Mutants of a helical minibinder against ribosomal protein bL17

The target is large ribosomal subunit protein bL17 from Ehrlichia ruminantium, a component of the bacterial ribosome; the sequence used may be one domain of it. Structures and effects alike are computed, the effects from scoring modelled interfaces, and nothing here is measured, so whether any of these designs really binds is unknown.

Target sequence: MRHRVAHRKFSRTSAHRISMLLNLSISLIKHERITTTLPKAKELRPYVEKLITIGKVYREKNLVYGKRLLISKLKNIDATDKLIDVLSVRYKSRNGGYTRIMKNGFRKGDCAPIAIIELVDRQIVSQS
Starting design, a 63-residue minibinder: GLSTKEKIKVLKKILKIIKKIKPKVSDPEIKQLLKDAILIVEHIIFELVFELIEEEEAEEEEQ

Here is the predicted structure of the unmutated complex.
Amino acid sequence: MRHRVAHRKFSRTSAHRISMLLNLSISLIKHERITTTLPKAKELRPYVEKLITIGKVYREKNLVYGKRLLISKLKNIDATDKLIDVLSVRYKSRNGGYTRIMKNGFRKGDCAPIAIIELVDRQIVSQS
Amino acid sequence: GLSTKEKIKVLKKILKIIKKIKPKVSDPEIKQLLKDAILIVEHIIFELVFELIEEEEAEEEEQ
Repeated sequence: MRHRVAHRKFSRTSAHRISMLLNLSISLIKHERITTTLPKAKELRPYVEKLITIGKVYREKNLVYGKRLLISKLKNIDATDKLIDVLSVRYKSRNGGYTRIMKNGFRKGDCAPIAIIELVDRQIVSQS
Repeated sequence: GLSTKEKIKVLKKILKIIKKIKPKVSDPEIKQLLKDAILIVEHIIFELVFELIEEEEAEEEEQ
């Protein structure tokens, strides 16, 4: 018999998971390559790609609104600035597929599947 | 029902209210619940903004 847990999923568990995804998103935006578990990487991918899409669209349509929206979401000015000023420009002509996931074995102890998630084309626009 | 734009507008109003209340609350358990509510509402707004982008792109393709 299945337990009914769906309605409680939008309370503390949802907030905790959203917070985890925000922290991982900030790390991926800043470092462009991170290691995490495979399930987290798979969940993170659409989340970060939506952030990049929002940055691309509002950089052209309404930069002030886009910046305010992304700062409110990420709660991190440095990550927001990079997303808008660097990543939105880097991926201007790409329609999705801004990330790549690579399986990287298993973590010792709990045997969790490990993955590397990284931004594509991450070296092209970082030259000073 | 409400359009995607109207939903975003209403949720942003709700978010402003919650953010005004949170610093006035001293009970740490209630304050944590308000922090969680803010994260959830911000996530819903985020998903709706992405949906709005998709709706606008679909309308442009029809023309």

In the starting model, helix 2 of the binder does nearly all the work, lying against helices of the target. Its greasy residues I40, F46, V49, F50 and I53 cover a strip that runs from S11 and A15 through Y47, L51 and I54 to V57 and Y58. Around that strip, three binder acids form salt bridges with target lysines: E42 with K75 (in a loop), E47 with K50 and E56 with K61. Binder H43 sits against I18 and Y47 and hydrogen-bonds to K73, and D36 rests on A15. Helix 1 contributes one contact, a hydrogen bond from K12 to Y65. This design is the first reference.

The first mutant carries F46L, in the middle of helix 2. F46 lies across Y47, K50, L51, I54 and K73 of the target. Under F46L, predicted binding to the target is far worse, and the reference stays. L46 still touches Y47, L51 and I54 but no longer reaches K50 or K73, and the neighbouring H43 loses its hydrogen bond to K73. The likely reason is size: in this setting, leucine covers less of the target than the broad phenyl ring.

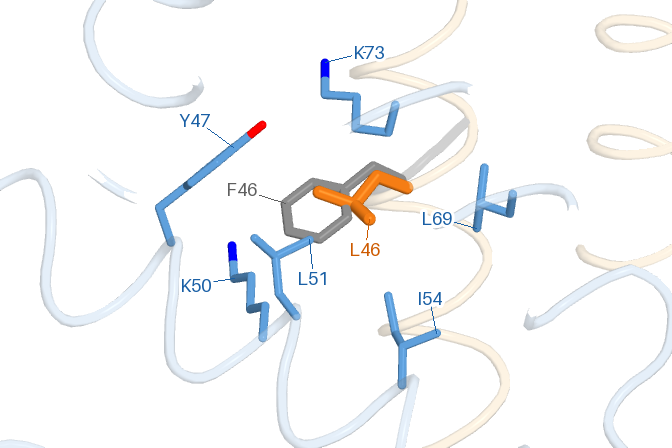
Close-up of F46L, with the old side chain gray, the new one orange and target residues Y47, K50, L51, I54, L69 and K73 blue. The close-ups each come from a single predicted structure, whose polar contacts are dashed; the text follows the consensus of the predictions, so the two can differ.

The next mutant combines I38V, E42Q, I45L and E56M, all in helix 2. I38 and I45 only graze the target, at K75 and L69, while E42 and E56 hold salt bridges with K75 and K61. Next to the reference, this mutant is predicted to bind the target far worse, so nothing is carried forward. V38 and L45 make no lasting contact. Q42 hydrogen-bonds to K73 through its own backbone, M56 just grazes K61, and E60 picks up a salt bridge with K61. Loss of negative charge beside the lysines probably hurts, though the four mutations cannot be separated.

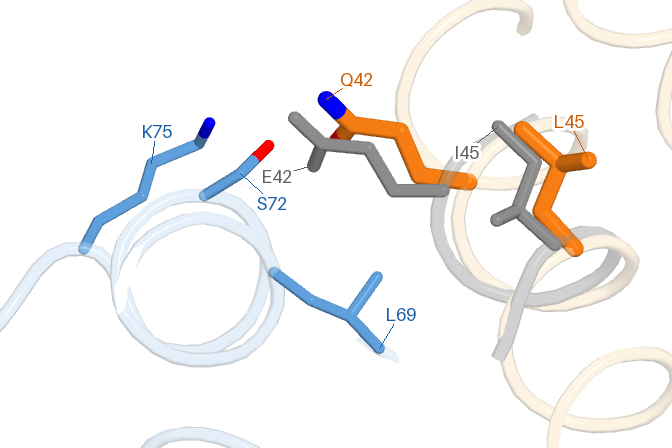
Close-up of E42Q and I45L, with target residues L69, S72 and K75.

Another mutant has E42K, I45V and E47F. In the reference, E42 and E47 pair with K75 and K50, and I45 touches L69 lightly. The binder is changed by all three mutations at once, and what follows for predicted binding is a large impairment; the reference is kept. The model does not settle on a reliable placement, so no new contacts can be read from it. A plausible cause is charge: K42 brings a positive charge towards a lysine, and F47 removes a negative one.

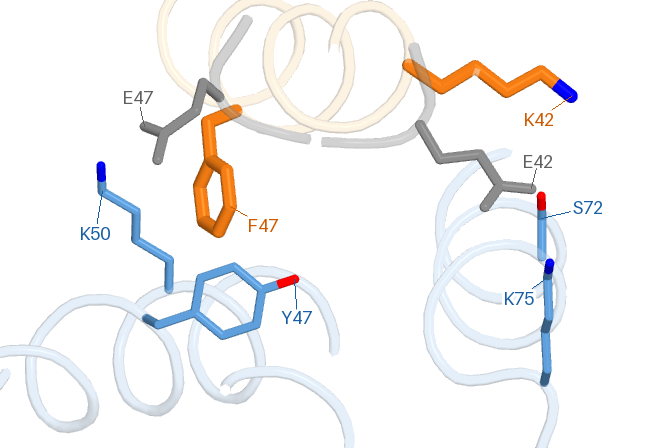
Close-up of E47F and E42K, with target residues Y47, K50, S72 and K75.

The mutant that follows holds I38P, L39Q, F46L and L52I. I38 grazes K75, L39 makes light contact with A15, I18, S19, L22 and K75, L52 makes light contact with Y58, and F46 has the broad contacts described above. Together in the binder, and compared with the reference, these mutations produce much looser predicted binding, and the reference is unchanged. Again the modelled pose is too uncertain to give contacts. Proline is a poor fit inside a helix, so I38P may disturb helix 2 itself, but the other three mutations may share the blame.

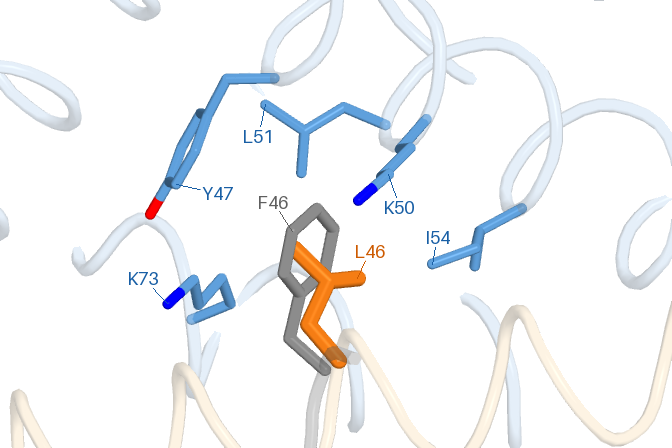
Close-up of F46L, the mutant laid onto the earlier design's pose, with target residues Y47, K50, L51, I54 and K73.

Next come L39F, E42F and E47A. L39 lies lightly against A15, I18, S19, L22 and K75, and the two glutamates pair with K75 and K50. Under L39F, E42F and E47A, predicted binding to the target is far worse, and the reference stands. The model offers no trustworthy placement for the new side chains. Two acids that face lysines are gone, which probably matters, while the share due to the bulkier F39 is unknown.

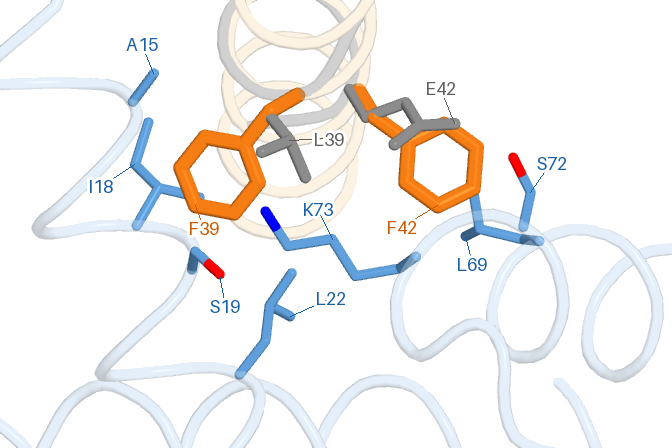
Close-up of L39F and E42F, the mutant laid onto the earlier design's pose, with target residues A15, I18, S19, L22, L69, S72 and K73.

The following mutant has a single mutation, F50Y, further along helix 2. F50 rests on K50 and T53 of the target. Next to the reference, the F50Y mutant is predicted to bind the target better, and it becomes the new reference. Y50 touches the same two residues, so the listed contacts do not explain the gain. Tyrosine keeps the aromatic ring and adds a polar hydroxyl, which may suit a lysine and a threonine better.

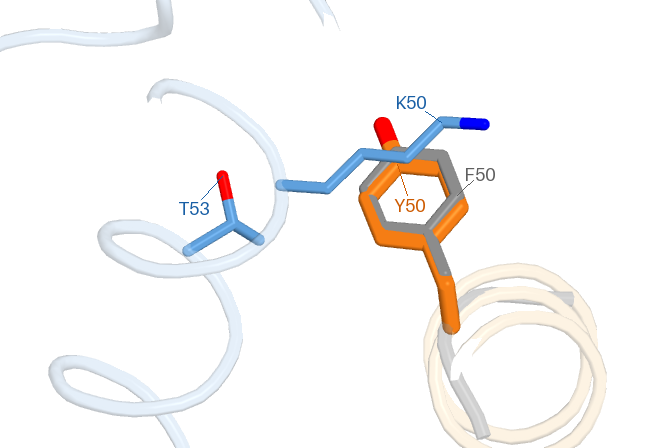
Close-up of F50Y, with target residues K50 and T53.

D36V comes next, near the start of helix 2. In the new reference, D36 sits against R12 and A15 and forms a salt bridge with R12. The binder is changed by D36V, and what follows for predicted binding is a large impairment; D36 is retained. No dependable pose emerges, so the contacts of V36 are unknown. Valine offers neither charge nor polarity beside an arginine, which is the probable reason.

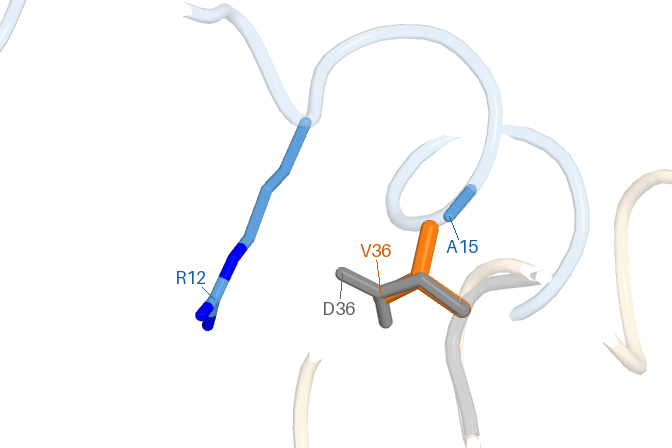
Close-up of D36V, the mutant laid onto the earlier design's pose, with target residues R12 and A15.

The next mutant joins H43T, E47D, V49Y and I53Y. H43 touches I18 and Y47 and hydrogen-bonds to K73, E47 pairs with K50, V49 lies against I54, Y58 and L69, and I53 against I54, V57 and Y58. Compared with the reference, these mutations in the binder produce far looser predicted binding, and none is kept. The modelled placement is unreliable. Two large tyrosines in place of V49 and I53 may not fit where compact side chains sat, but H43T and E47D could contribute as well.

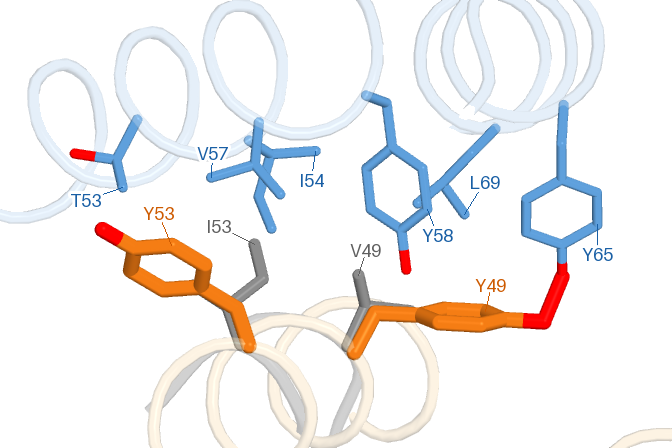
Close-up of V49Y and I53Y, with target residues T53, I54, V57, Y58, Y65 and L69.

K12E, L15A and K16R in helix 1 are joined with E42N in helix 2 in the mutant that follows. K12 hydrogen-bonds to Y65, E42 pairs with K75, and L15 and K16 have no lasting contact with the target. Under these four mutations, predicted binding to the target is better, and all four enter the reference. E12 keeps the hydrogen bond to Y65 and also lies against its ring. The side chain of N42 hydrogen-bonds to the backbone of S72, replacing the salt bridge with K75, and L39 settles on I18. An acid at position 12 may suit this lysine-rich surface, but the gain belongs to the set.

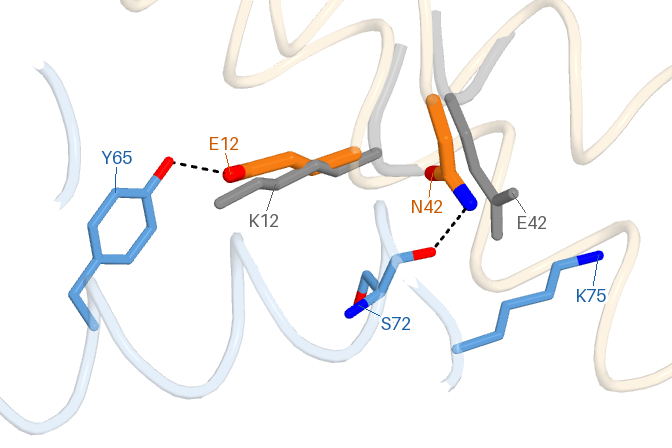
Close-up of E42N and K12E, with target residues Y65, S72 and K75.

H43Y is then made alone. H43 sits on I18 and Y47 and hydrogen-bonds to K73. Next to the reference, the H43Y mutant is predicted to bind the target far worse, so H43 remains. Y43 keeps I18 and Y47 but not the hydrogen bond to K73. N42 moves from S72 to K73, and I53 lets go of Y58. Losing the polar link to K73 without a replacement is the likely cost.

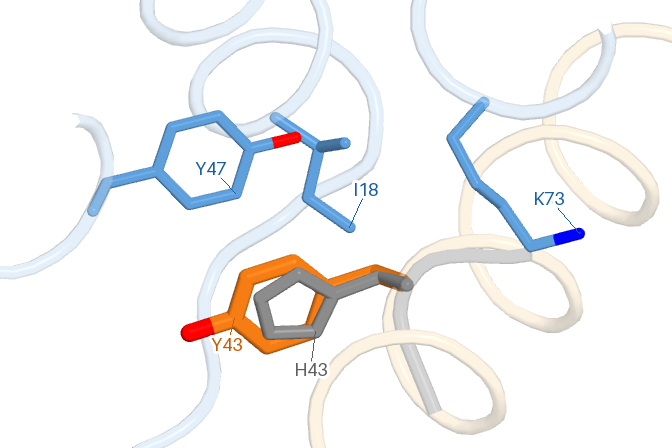
Close-up of H43Y, with target residues I18, Y47 and K73.

Another mutant combines F46L, V49T and Y50F. F46 covers Y47, K50, L51, I54 and K73, V49 meets I54, Y58 and L69, and Y50 rests on K50 and T53. The binder is changed by all three, and what follows for predicted binding is a large impairment; the reference stays. L46 loses K50 and K73, T49 loses L69, and F50 keeps both its contacts. N42 swaps S72 for a hydrogen bond to K73, I45 gains K73, and E12 no longer lies against Y65. The smaller leucine and the more polar threonine probably weaken the greasy contact, although Y50F may add to the loss.

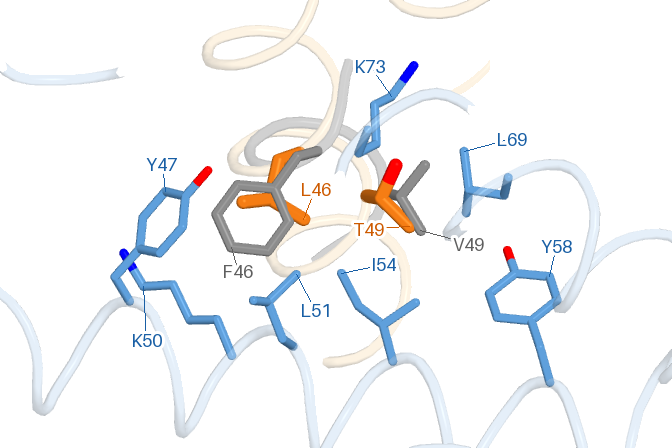
Close-up of F46L and V49T, with target residues Y47, K50, L51, I54, Y58, L69 and K73.

Position 36 returns with D36N. In the current reference, D36 rests on A15 and has no salt bridge with R12. Compared with the reference, D36N in the binder produces about equivalent predicted binding, and D36 is kept. N36 still rests on A15, while I40 leaves A15 and N42 leaves S72. Asparagine is close to aspartate in size and stays polar, which may be enough here.

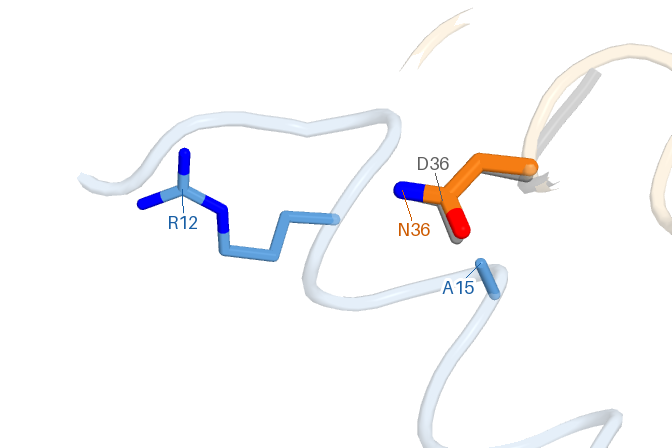
Close-up of D36N, with target residues R12 and A15.

E47Q is a single mutation in the middle of helix 2, where E47 forms a salt bridge with K50. Under E47Q, predicted binding to the target is far worse, and E47 stays. Q47 has no lasting contact with the target, and the contacts of N42 with S72 and of I53 with Y58 weaken away too. Glutamine is nearly the same size as glutamate but uncharged, so the missing charge is the probable cause.

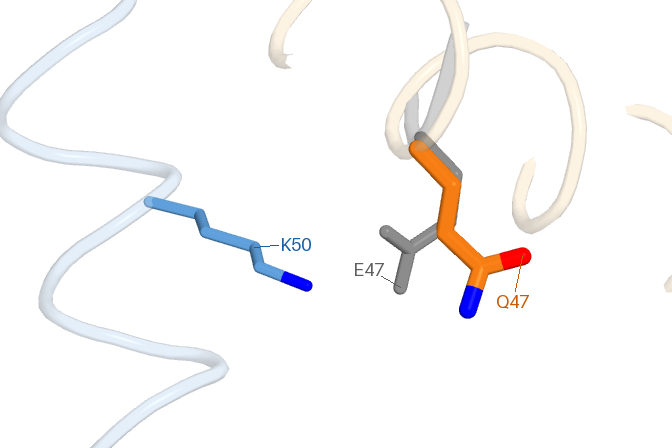
Close-up of E47Q, with target residue K50.

K35E lies near the start of helix 2, where K35 touches nothing on the target. Next to the reference, the K35E mutant is predicted to bind the target about equally well, and K35 is kept. E35 makes no contact either, and the only change is that I40 now also meets S11. A side chain this far from the target probably has little influence, even when its charge is reversed.

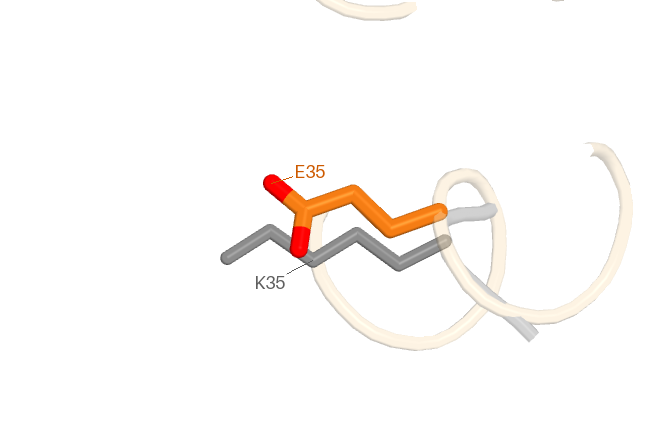
Close-up of K35E, with no target residue close enough to be drawn.

The next mutant has V49A, I53A and E60V. V49 covers I54, Y58 and L69, I53 covers I54, V57 and Y58, and E60 makes no lasting contact. The binder is changed by these mutations, and what follows for predicted binding is a large impairment; the reference holds. A49 retains only L69 and A53 only V57. Y50, E56 and E57 gain contacts with I54, K61 and V57, while E12, I40 and N42 lose theirs with Y65, A15 and S72. Alanine is probably too small to fill the space left by valine and isoleucine.

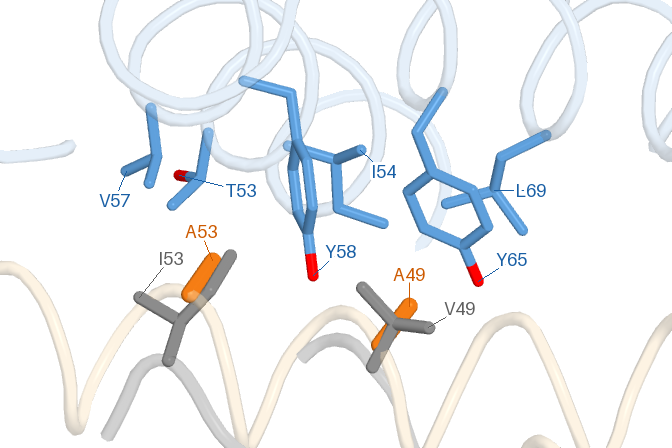
Close-up of I53A and V49A, with target residues T53, I54, V57, Y58, Y65 and L69.

H43Y, F46L and E57K are then combined. H43 touches I18 and Y47 and hydrogen-bonds to K73, F46 covers Y47, K50, L51, I54 and K73, and E57 makes no lasting contact. Compared with the reference, these mutations in the binder produce tighter predicted binding, and all three are carried forward. Y43 keeps I18 and Y47, and L46 lies on L51 and K73. E12 leaves Y65 for a salt bridge with K73, N42 now hydrogen-bonds to K73, and I40 reaches I18. H43Y alone, and F46L alone in the starting design, were each predicted to be far worse, so the context matters: a larger residue at 43 may make up for a smaller one at 46.

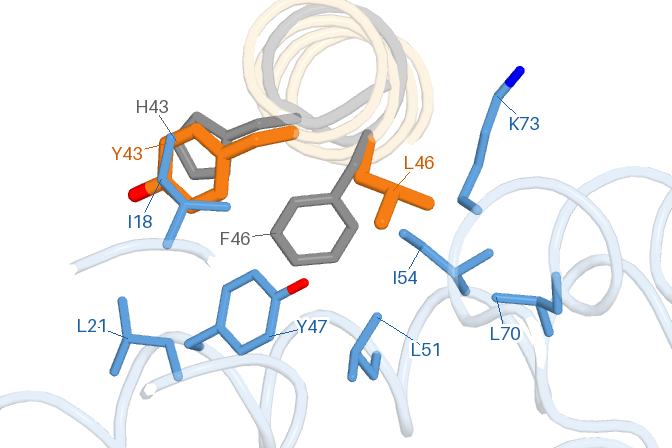
Close-up of F46L and H43Y, with target residues I18, L21, Y47, L51, I54, L70 and K73.

The mutant after that carries E12D, E47Y, I53L and E56M. E12, E47 and E56 form salt bridges with K73, K50 and K61, and I53 lies on I54, V57 and Y58. Under these mutations, predicted binding to the target is far worse, and the reference is unchanged. D12 makes no lasting contact, Y47 touches K50 without a salt bridge, L53 loses Y58, and M56 grazes K61 while E60 pairs with it instead. The loss of several charge pairs with lysines is the likely reason, with no single mutation to blame.

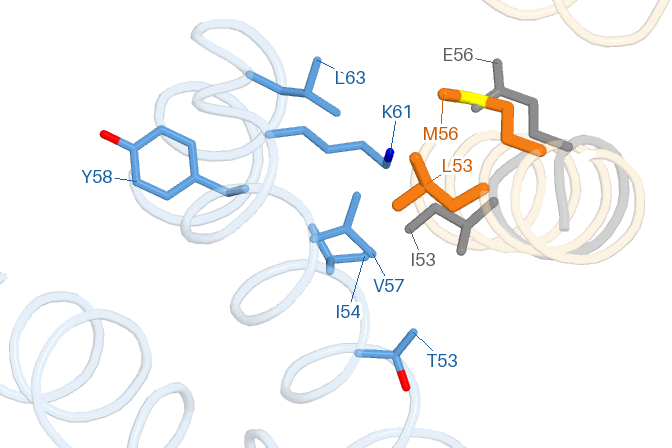
Close-up of I53L and E56M, with target residues T53, I54, V57, Y58, K61 and L63.

The best design overall is therefore the reference that gained H43Y, F46L and E57K. It differs from the starting design by K12E, L15A, K16R, E42N, H43Y, F46L, F50Y and E57K, and is predicted to bind far better.

Best design: GLSTKEKIKVLEKIARIIKKIKPKVSDPEIKQLLKDAILIVNYIILELVYELIEEEKAEEEEQ

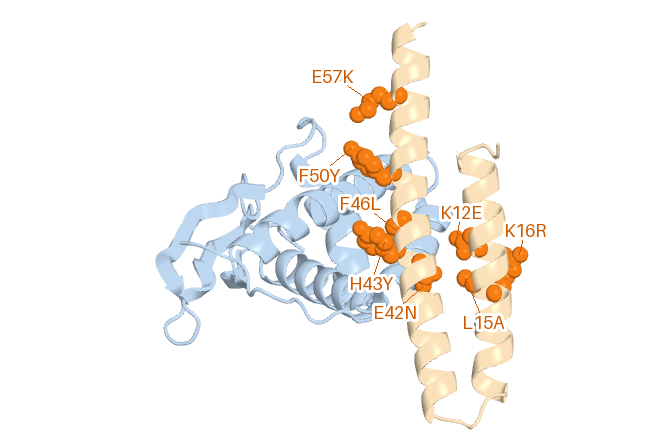
The whole final complex, target pale blue and binder pale orange, with the side chains that differ from the starting design as orange spheres.

What this target wants, as far as the predictions go, is one helix with a compact greasy strip and well-placed acids around it. The clearest single position is 47: the predictions favor glutamate facing K50, since E47Q alone is costly and every other replacement appears only in mutants that fare far worse. Glutamate at 56, facing K61, looks useful too, though E56M was only seen alongside other mutations.

For the greasy strip, the predictions favor valine at 49 and isoleucine at 53, against I54, V57, Y58 and L69. Larger, smaller and more polar replacements all sit in poor mutants, but always in company. At 50, they favor tyrosine over phenylalanine, resting on K50 and T53.

Positions 43 and 46 are best chosen together. Tyrosine at 43 with leucine at 46 is favored in the final setting, yet neither change is favored by itself in the settings where it was made alone. Near K73, a glutamate at 12 and an asparagine at 42 belong to the best design, but their separate worth is untested. At 36, a polar residue is favored: aspartate and asparagine are about equal, and valine is to be avoided.

The predictions also advise against removing acids that face target lysines, and against placing a lysine there. Positions that point away from the target, such as 35, seem to matter little for binding.